Nanobody design against a HalOD1 output domain

The target is the HalOD1 output domain-containing protein from Halomicroarcula marina: MATEDADAELSLPHPISGSWSPVTSPTVTLVETIAEAIGRETEAMPPLADAIDPDALDALLSRRYGENGDGLSVSFNYDGLRVTLDTDGYLYVQSRTGTDG

The starting nanobody, numbered sequentially along its chain, is: QVQLVESGGGLVQAGGSLRLSCAASGRTLSGRGVAWFRQAPGKEREFVAAVHGGGRAHYADSVKGRFTISRDNAKNTVFLQMNSLKPEDTAVYYCAAAGLDYVSPYDELYKYWGQGTQVTVSS

The two are predicted to dock like this:
Amino acid sequence: MATEDADAELSLPHPISGSWSPVTSPTVTLVETIAEAIGRETEAMPPLADAIDPDALDALLSRRYGENGDGLSVSFNYDGLRVTLDTDGYLYVQSRTGTDG
Amino acid sequence: QVQLVESGGGLVQAGGSLRLSCAASGRTLSGRGVAWFRQAPGKEREFVAAVHGGGRAHYADSVKGRFTISRDNAKNTVFLQMNSLKPEDTAVYYCAAAGLDYVSPYDELYKYWGQGTQVTVSS
Repeated sequence: MATEDADAELSLPHPISGSWSPVTSPTVTLVETIAEAIGRETEAMPPLADAIDPDALDALLSRRYGENGDGLSVSFNYDGLRVTLDTDGYLYVQSRTGTDG
Repeated sequence: QVQLVESGGGLVQAGGSLRLSCAASGRTLSGRGVAWFRQAPGKEREFVAAVHGGGRAHYADSVKGRFTISRDNAKNTVFLQMNSLKPEDTAVYYCAAAGLDYVSPYDELYKYWGQGTQVTVSS
């Protein structure tokens, strides 16, 4: 299925597991972690706002962080990546599972 | 830059225990993912264990239940406690640190590496 843009997307050769804390915003941590892992400047990263409202995501994760430890995991596509953040303070990133083949 | 030095390797009988240390200098390990890898002669380097900055750990299946990774951020050190050692655990063990607080079982995602410490388990 060749309906997607031909532009290069973000990718990781292998999945990573990272951490975030309430001292630093989850969305800033996410973008910095991905940029470092793939060897790209943070300024060259696609805007997270194109994928998800970063302020809303920060508010959701920070309010629930550690307080009940039991409830929330948010997954979304960020360019060519699949991202999951949870209220336990962890993030998971892998290349999107494609079916083009 | 982070400089990593492994210690605690040596010769041990099968069934014995060793504790490896990975001490960092220059920059702190606090806030970085850290992992241990090992490489036996003639084999590819393989993942052993990893620990997030906050202490959550991950293990290769071959070492689960026998090895424990931990960190002491005040001492800027990560440890690998190795119990119930087997001859197949014989390898050079390397400590590796990520650029930020992330871990992976794949060695190419780590930015800083130690020189390695030899572990030899005799039968």

All structures and outcomes here come from computation rather than measurement.

1. Q: With the starting nanobody as the parent sequence, what does Y106→N in CDR3 do?

A: It is predicted to impair binding. Asparagine still meets target H14, but two hydrogen bonds disappear, from binder H52 to target S17 and from binder E108 to target H14. A small amide probably covers the histidine less well than an aromatic ring does.

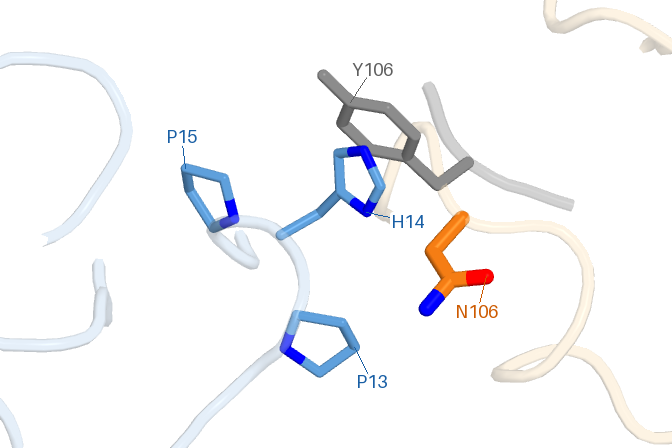
Y106→N beside target P13, H14 and P15, with the old side chain gray, the new one orange and target residues blue. Throughout, dashed lines are the polar contacts of just the one model drawn; the description keeps to bonds found in a majority of the models.

2. Q: How does V103→Q, also in CDR3, fare?

A: It scores far below the parent sequence. V103 forms a backbone-to-backbone hydrogen bond with target strand residue S17, whereas the variant cannot be placed reliably. Glutamine could make the same bond, so that contact alone does not explain the loss. Valine's branched shape may help hold the backbone extended.

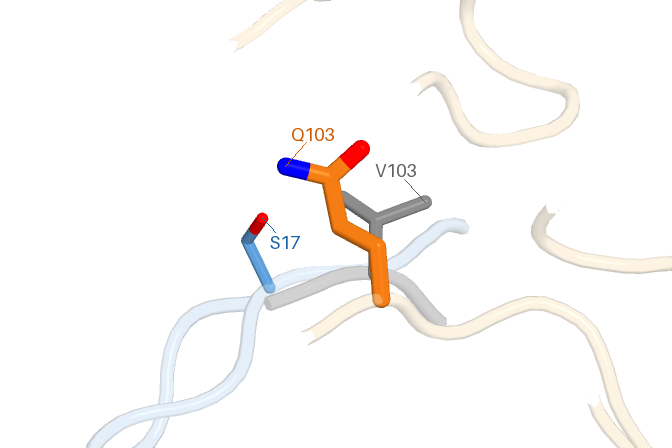
V103→Q next to target S17.

3. Q: What follows from two CDR3 arginines, Y102→R/Y106→R?

A: The result is a large predicted loss, with no trustworthy binding arrangement. In the parent sequence, Y102 lies against target I16, T33, E36 and A37, and Y106 against target H14. Flexible, charged chains may be poor substitutes for these rings, although the two effects cannot be separated.

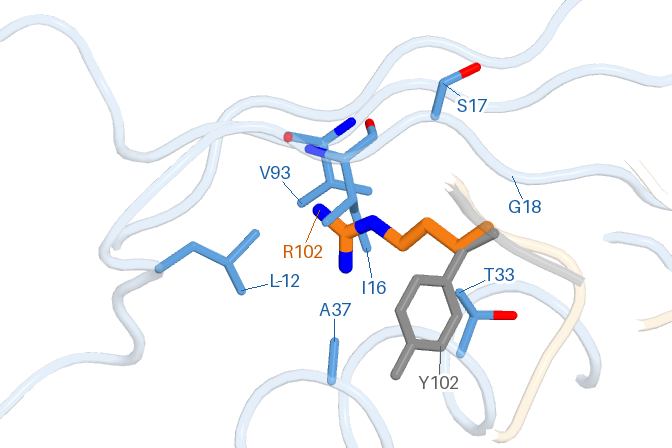
Y102→R, overlaid on the parent sequence's pose, near target I16, T33 and A37.

4. Q: What is the effect of S104→Y in CDR3?

A: Predicted binding is greatly impaired. The serine donates a hydrogen bond to the backbone of target P15, and with tyrosine the complex is no longer modelled with confidence. A hydroxyl at the end of a bulky ring probably cannot serve a site so close to the target's main chain.

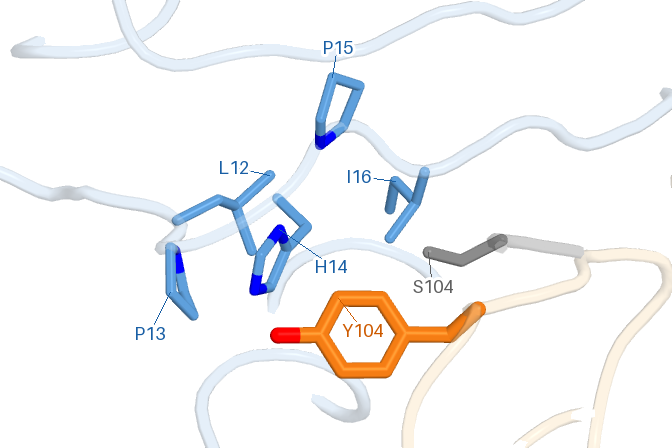
S104→Y beside target H14, P15 and I16.

5. Q: How does H52→I/D101→Y, spanning CDR2 and CDR3, compare?

A: It scores far lower. Isoleucine keeps contact with target G18 and Y90 and adds S19, but loses histidine's hydrogen bond and packing with S17. Y101 keeps the backbone pairing with target S19 while giving up aspartate's additional hydrogen bond to it. Either loss could loosen the hold on this strand.

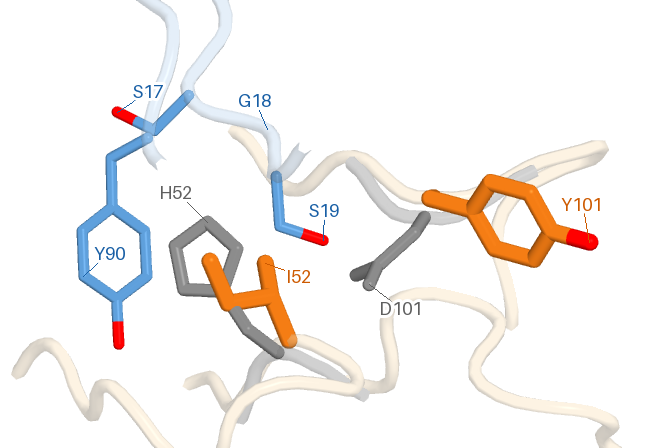
H52→I/D101→Y with target S17, G18, S19 and Y90.

6. Q: What happens with L109→Y in CDR3?

A: This is a predicted gain, and the design becomes the parent sequence. Leucine touches target P13 and I16. Tyrosine also reaches L12, H14 and A37 and hydrogen-bonds to the H14 backbone. That wider coverage appears to outweigh losing the contact of binder Y102 with target I16 and the bond from binder E108 to target H14.

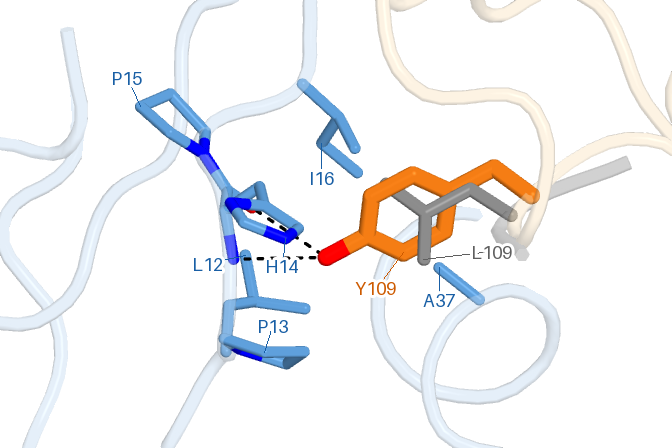
L109→Y among target L12, P13, H14, I16 and A37.

7. Q: How does R56→T/H58→Y/Y109→E, across CDR2 and CDR3, perform?

A: It falls far below the parent sequence. T56 trades arginine's hydrogen bond to target Y92 for one to Y90, and binder position 58 stays peripheral. E109 keeps the bond to the target H14 backbone but leaves L12, P13 and A37, while binder Y102 loses target E36. A carboxylate plausibly suits the largely nonpolar patch poorly, though it is not tested alone.

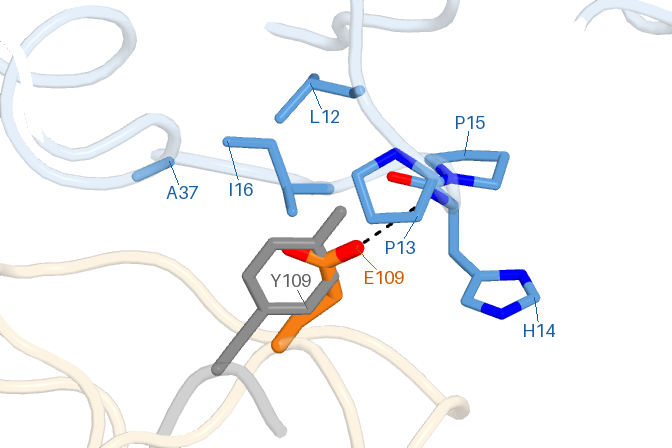
Y109→E near target L12, P13, H14, I16 and A37.

8. Q: What comes of R56→I/L100→K/Y102→F?

A: A large loss is predicted, and the binder's placement becomes uncertain. The changes remove the arginine that bonds to target Y92, the leucine resting against helix residues E32 and E36, and the hydroxyl that now bonds to E36. Lysine might seem a match for those target glutamates, but any benefit is invisible in this combination.

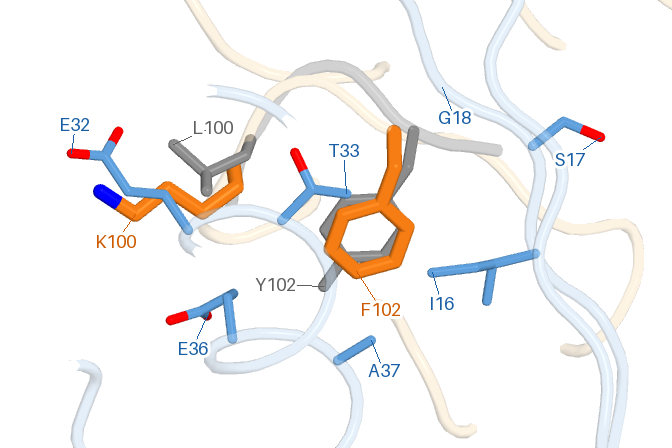
Y102→F/L100→K near target E32, T33, E36 and A37.

9. Q: Where does Y102→F/V103→N score?

A: Below the parent sequence. F102 still lies against target T33, E36 and A37 and picks up I16, but cannot hydrogen-bond to E36. N103 preserves the backbone pairing with target S17. The missing hydroxyl, asparagine's weaker preference for an extended backbone, or both could be responsible.

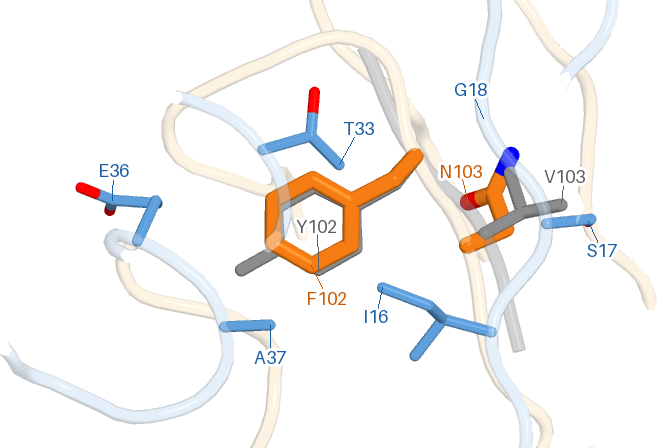
Y102→F/V103→N with target I16, S17, T33, E36 and A37.

10. Q: What does H52→F/V103→I do?

A: It is predicted to improve binding, and both changes enter the parent sequence. F52 gives up histidine's hydrogen bonds to target S17 and S19 but covers S17, G18, S19 and Y90. I103 keeps the backbone bond to target S17 and, like valine, is branched and nonpolar. Better nonpolar packing may explain the gain, though neither change can claim it alone. The bond from binder Y102 to target E36 also disappears, so it seems dispensable here.

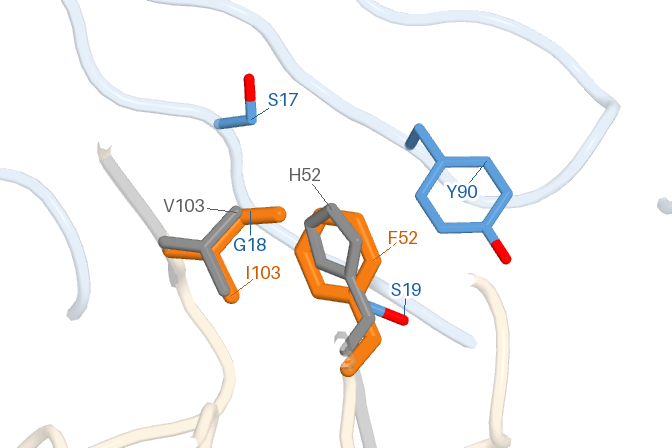
H52→F/V103→I against target S17, G18, S19 and Y90.

11. Q: How does L100→N in CDR3 turn out?

A: It gives a predicted loss. Asparagine hydrogen-bonds to the backbone of target E32 and still touches E36, but leucine's packing against E32 is gone, as is that of binder D101 against target S19. Nonpolar contact with the glutamates' carbon chains seems worth more than the new bond.

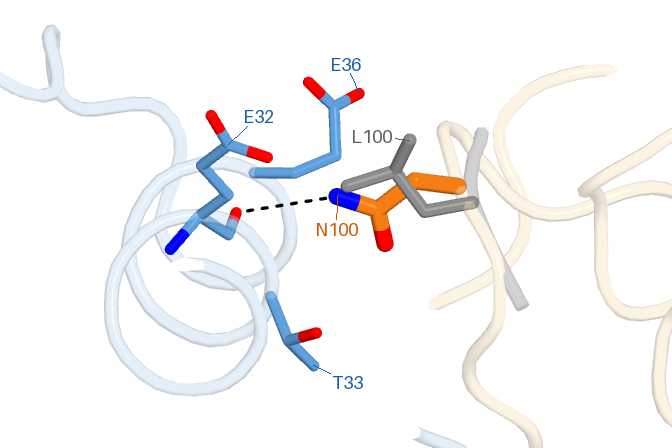
L100→N beside target E32, T33 and E36.

12. Q: What is the outcome of D101→S/Y106→V?

A: The design scores well below the parent sequence, a large drop. S101 retains the backbone pairing with target S19 and adds a hydrogen bond, and V106 still touches target H14. However, binder F52 loses target S19 and binder Y109 loses target P13. Smaller side chains may loosen the fit, consistent with design 1, but their shares are unknown.

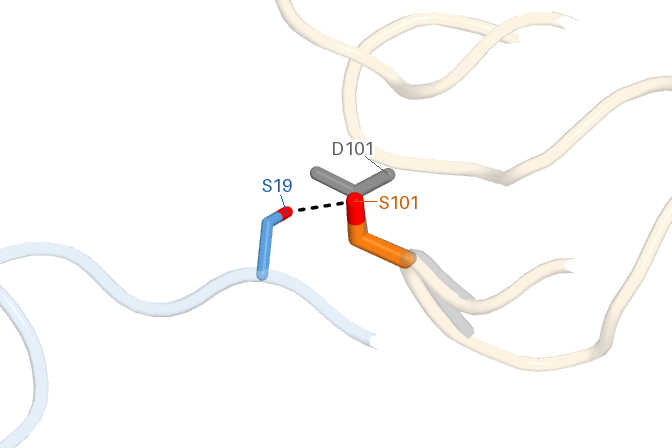
D101→S next to target S19.

13. Q: What about D101→T/Y106→M/Y109→T, all in CDR3?

A: These are predicted to impair binding severely, and no dependable complex emerges. The parent sequence has D101 against target S19, Y106 against H14, and Y109 spread across L12, P13, H14, I16 and A37. Removing both rings probably strips much of the cover from that target loop, though the change at 101 may contribute.

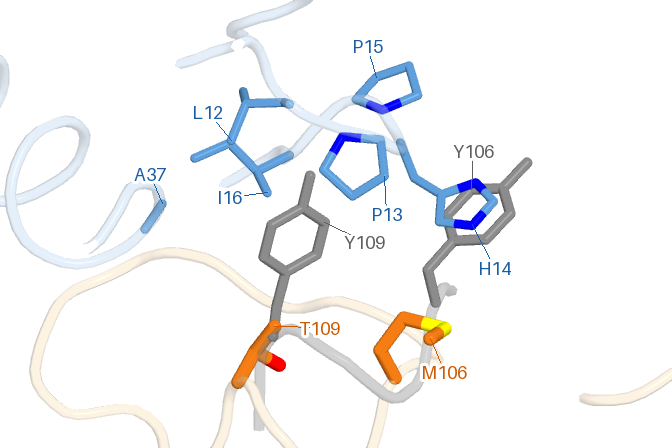
Y109→T/Y106→M near target L12, P13, H14, P15 and I16.

14. Q: What does D101→E do on its own?

A: It scores below the parent sequence. Glutamate keeps the charge, the backbone bond and the packing with target S19, so the contacts do not explain the loss. The shorter aspartate may better support the shape of CDR3.

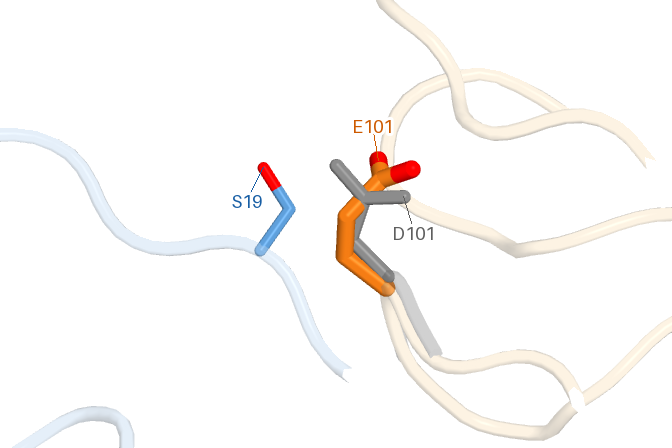
D101→E beside target S19.

15. Q: How does Y106→P fare?

A: The predicted loss is large, leaving no credible placement on the target. Proline removes the aromatic ring lying against target H14, restricts the backbone and lacks an amide hydrogen. Distortion of CDR3 could explain why it is so disruptive.

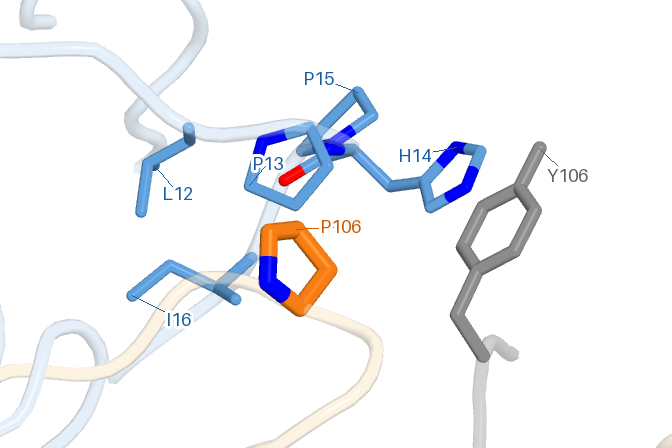
Y106→P, overlaid on the parent sequence's pose, near target P13, H14 and P15.

16. Q: What results from G53→W/G54→N in CDR2 together with Y109→M?

A: The design scores above the parent sequence and replaces it. W53 makes no consistent target contact, and N54 only grazes target S19. M109 keeps target P13, H14 and I16 but loses L12, A37 and the backbone bond. Elsewhere, binder R56 bonds to the target D88 backbone, Y102 regains its bond to target E36, and S104 meets target I16. The gain may come from the loops settling differently, and no single change can be credited.

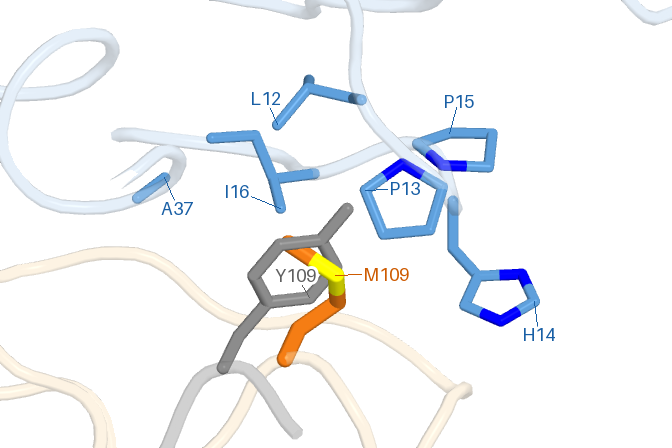
Y109→M among target P13, H14 and I16.

17. Q: What is the effect of R56→L/S104→A/E108→V?

A: Predicted binding drops sharply, and the pose is unreliable. Each change removes a hydrogen-bonding side chain: R56 reaches the backbone of target D88 and G89, S104 the backbone of target P15, and E108 target H14. Nonpolar replacements cannot make these bonds, though which matters most is unresolved.

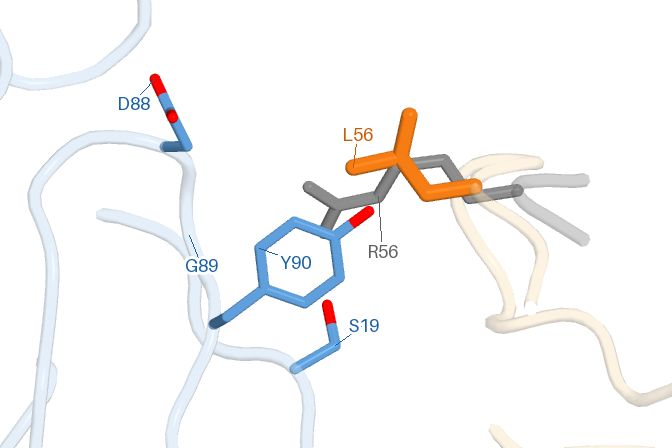
R56→L near target D88, G89 and Y90.

18. Q: How does F52→H/Y102→F/M109→F compare?

A: It scores far below the parent sequence. H52 touches only target G18, where phenylalanine also covers S17, S19 and Y90. F102 loses target I16 and the bond to E36. F109 adds target L12, but binder S104 loses target P15 and I16, and binder Y106 loses P15. The interface thins in several places, so the cause is probably shared.

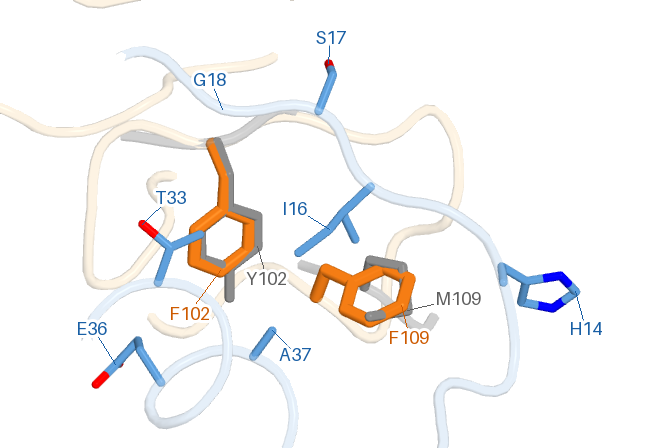
Y102→F/M109→F with target H14, I16, T33, E36 and A37.

19. Q: What does R56→W/M109→H do?

A: It brings a large predicted loss. W56 lies against target D88, G89 and Y90 without arginine's backbone hydrogen bonds. H109 keeps methionine's contacts and adds a bond to the target H14 backbone, while binder Y102 loses its bond to target E36. Losing arginine is a plausible cause, but histidine may also cost something.

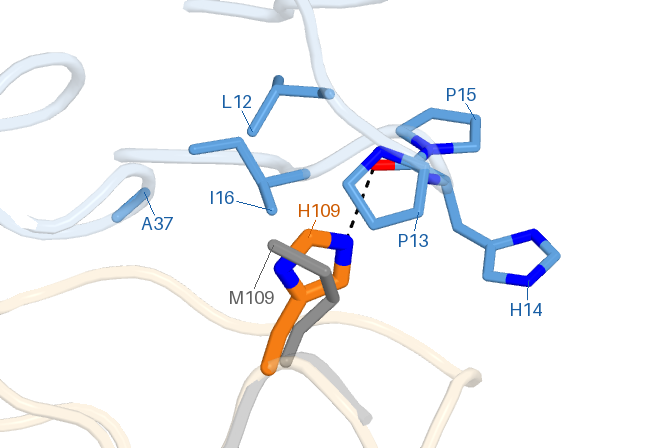
M109→H beside target P13, H14 and I16.

Design 16 is the best overall. It carries H52→F/G53→W/G54→N/V103→I/L109→M, scores far above the starting nanobody and has a confidently modelled interface.

Its sequence is: QVQLVESGGGLVQAGGSLRLSCAASGRTLSGRGVAWFRQAPGKEREFVAAVFWNGRAHYADSVKGRFTISRDNAKNTVFLQMNSLKPEDTAVYYCAAAGLDYISPYDEMYKYWGQGTQVTVSS

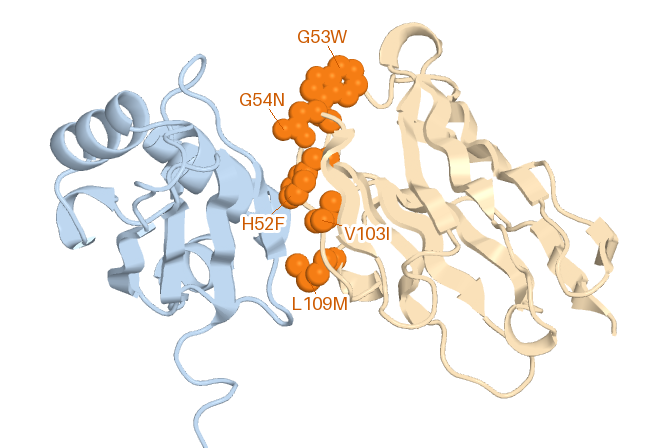
The final complex, with the target pale blue, the binder pale orange and side chains that differ from the start as orange spheres.

The predictions favor a binder whose CDR3 pairs with the target's strand, through backbone bonds from binder 101 to target S19 and from binder 103 to target S17. Aspartate is preferred at 101, and a branched nonpolar residue, valine or isoleucine, at 103. Against the target helix, they favor leucine at 100 and tyrosine at 102, although 102 is never changed alone.

Along target residues P13 to I16, they favor a small hydrogen-bonding serine at binder 104, tyrosine at 106, and a sizeable, mostly nonpolar tyrosine or methionine at 109, with binder E108 bonding to target H14. In CDR2, the best design lays F52 across target S17 to S19 and Y90, and uses R56 to reach the backbone of target D88 and G89. Every design replacing that arginine scores far lower, always alongside other changes.

The predictions argue against bulk at binder 104, polar amides at 100 or 103, lengthening D101 and giving up the ring at 106. An added hydrogen bond, especially at the expense of packing, does not guarantee a predicted gain.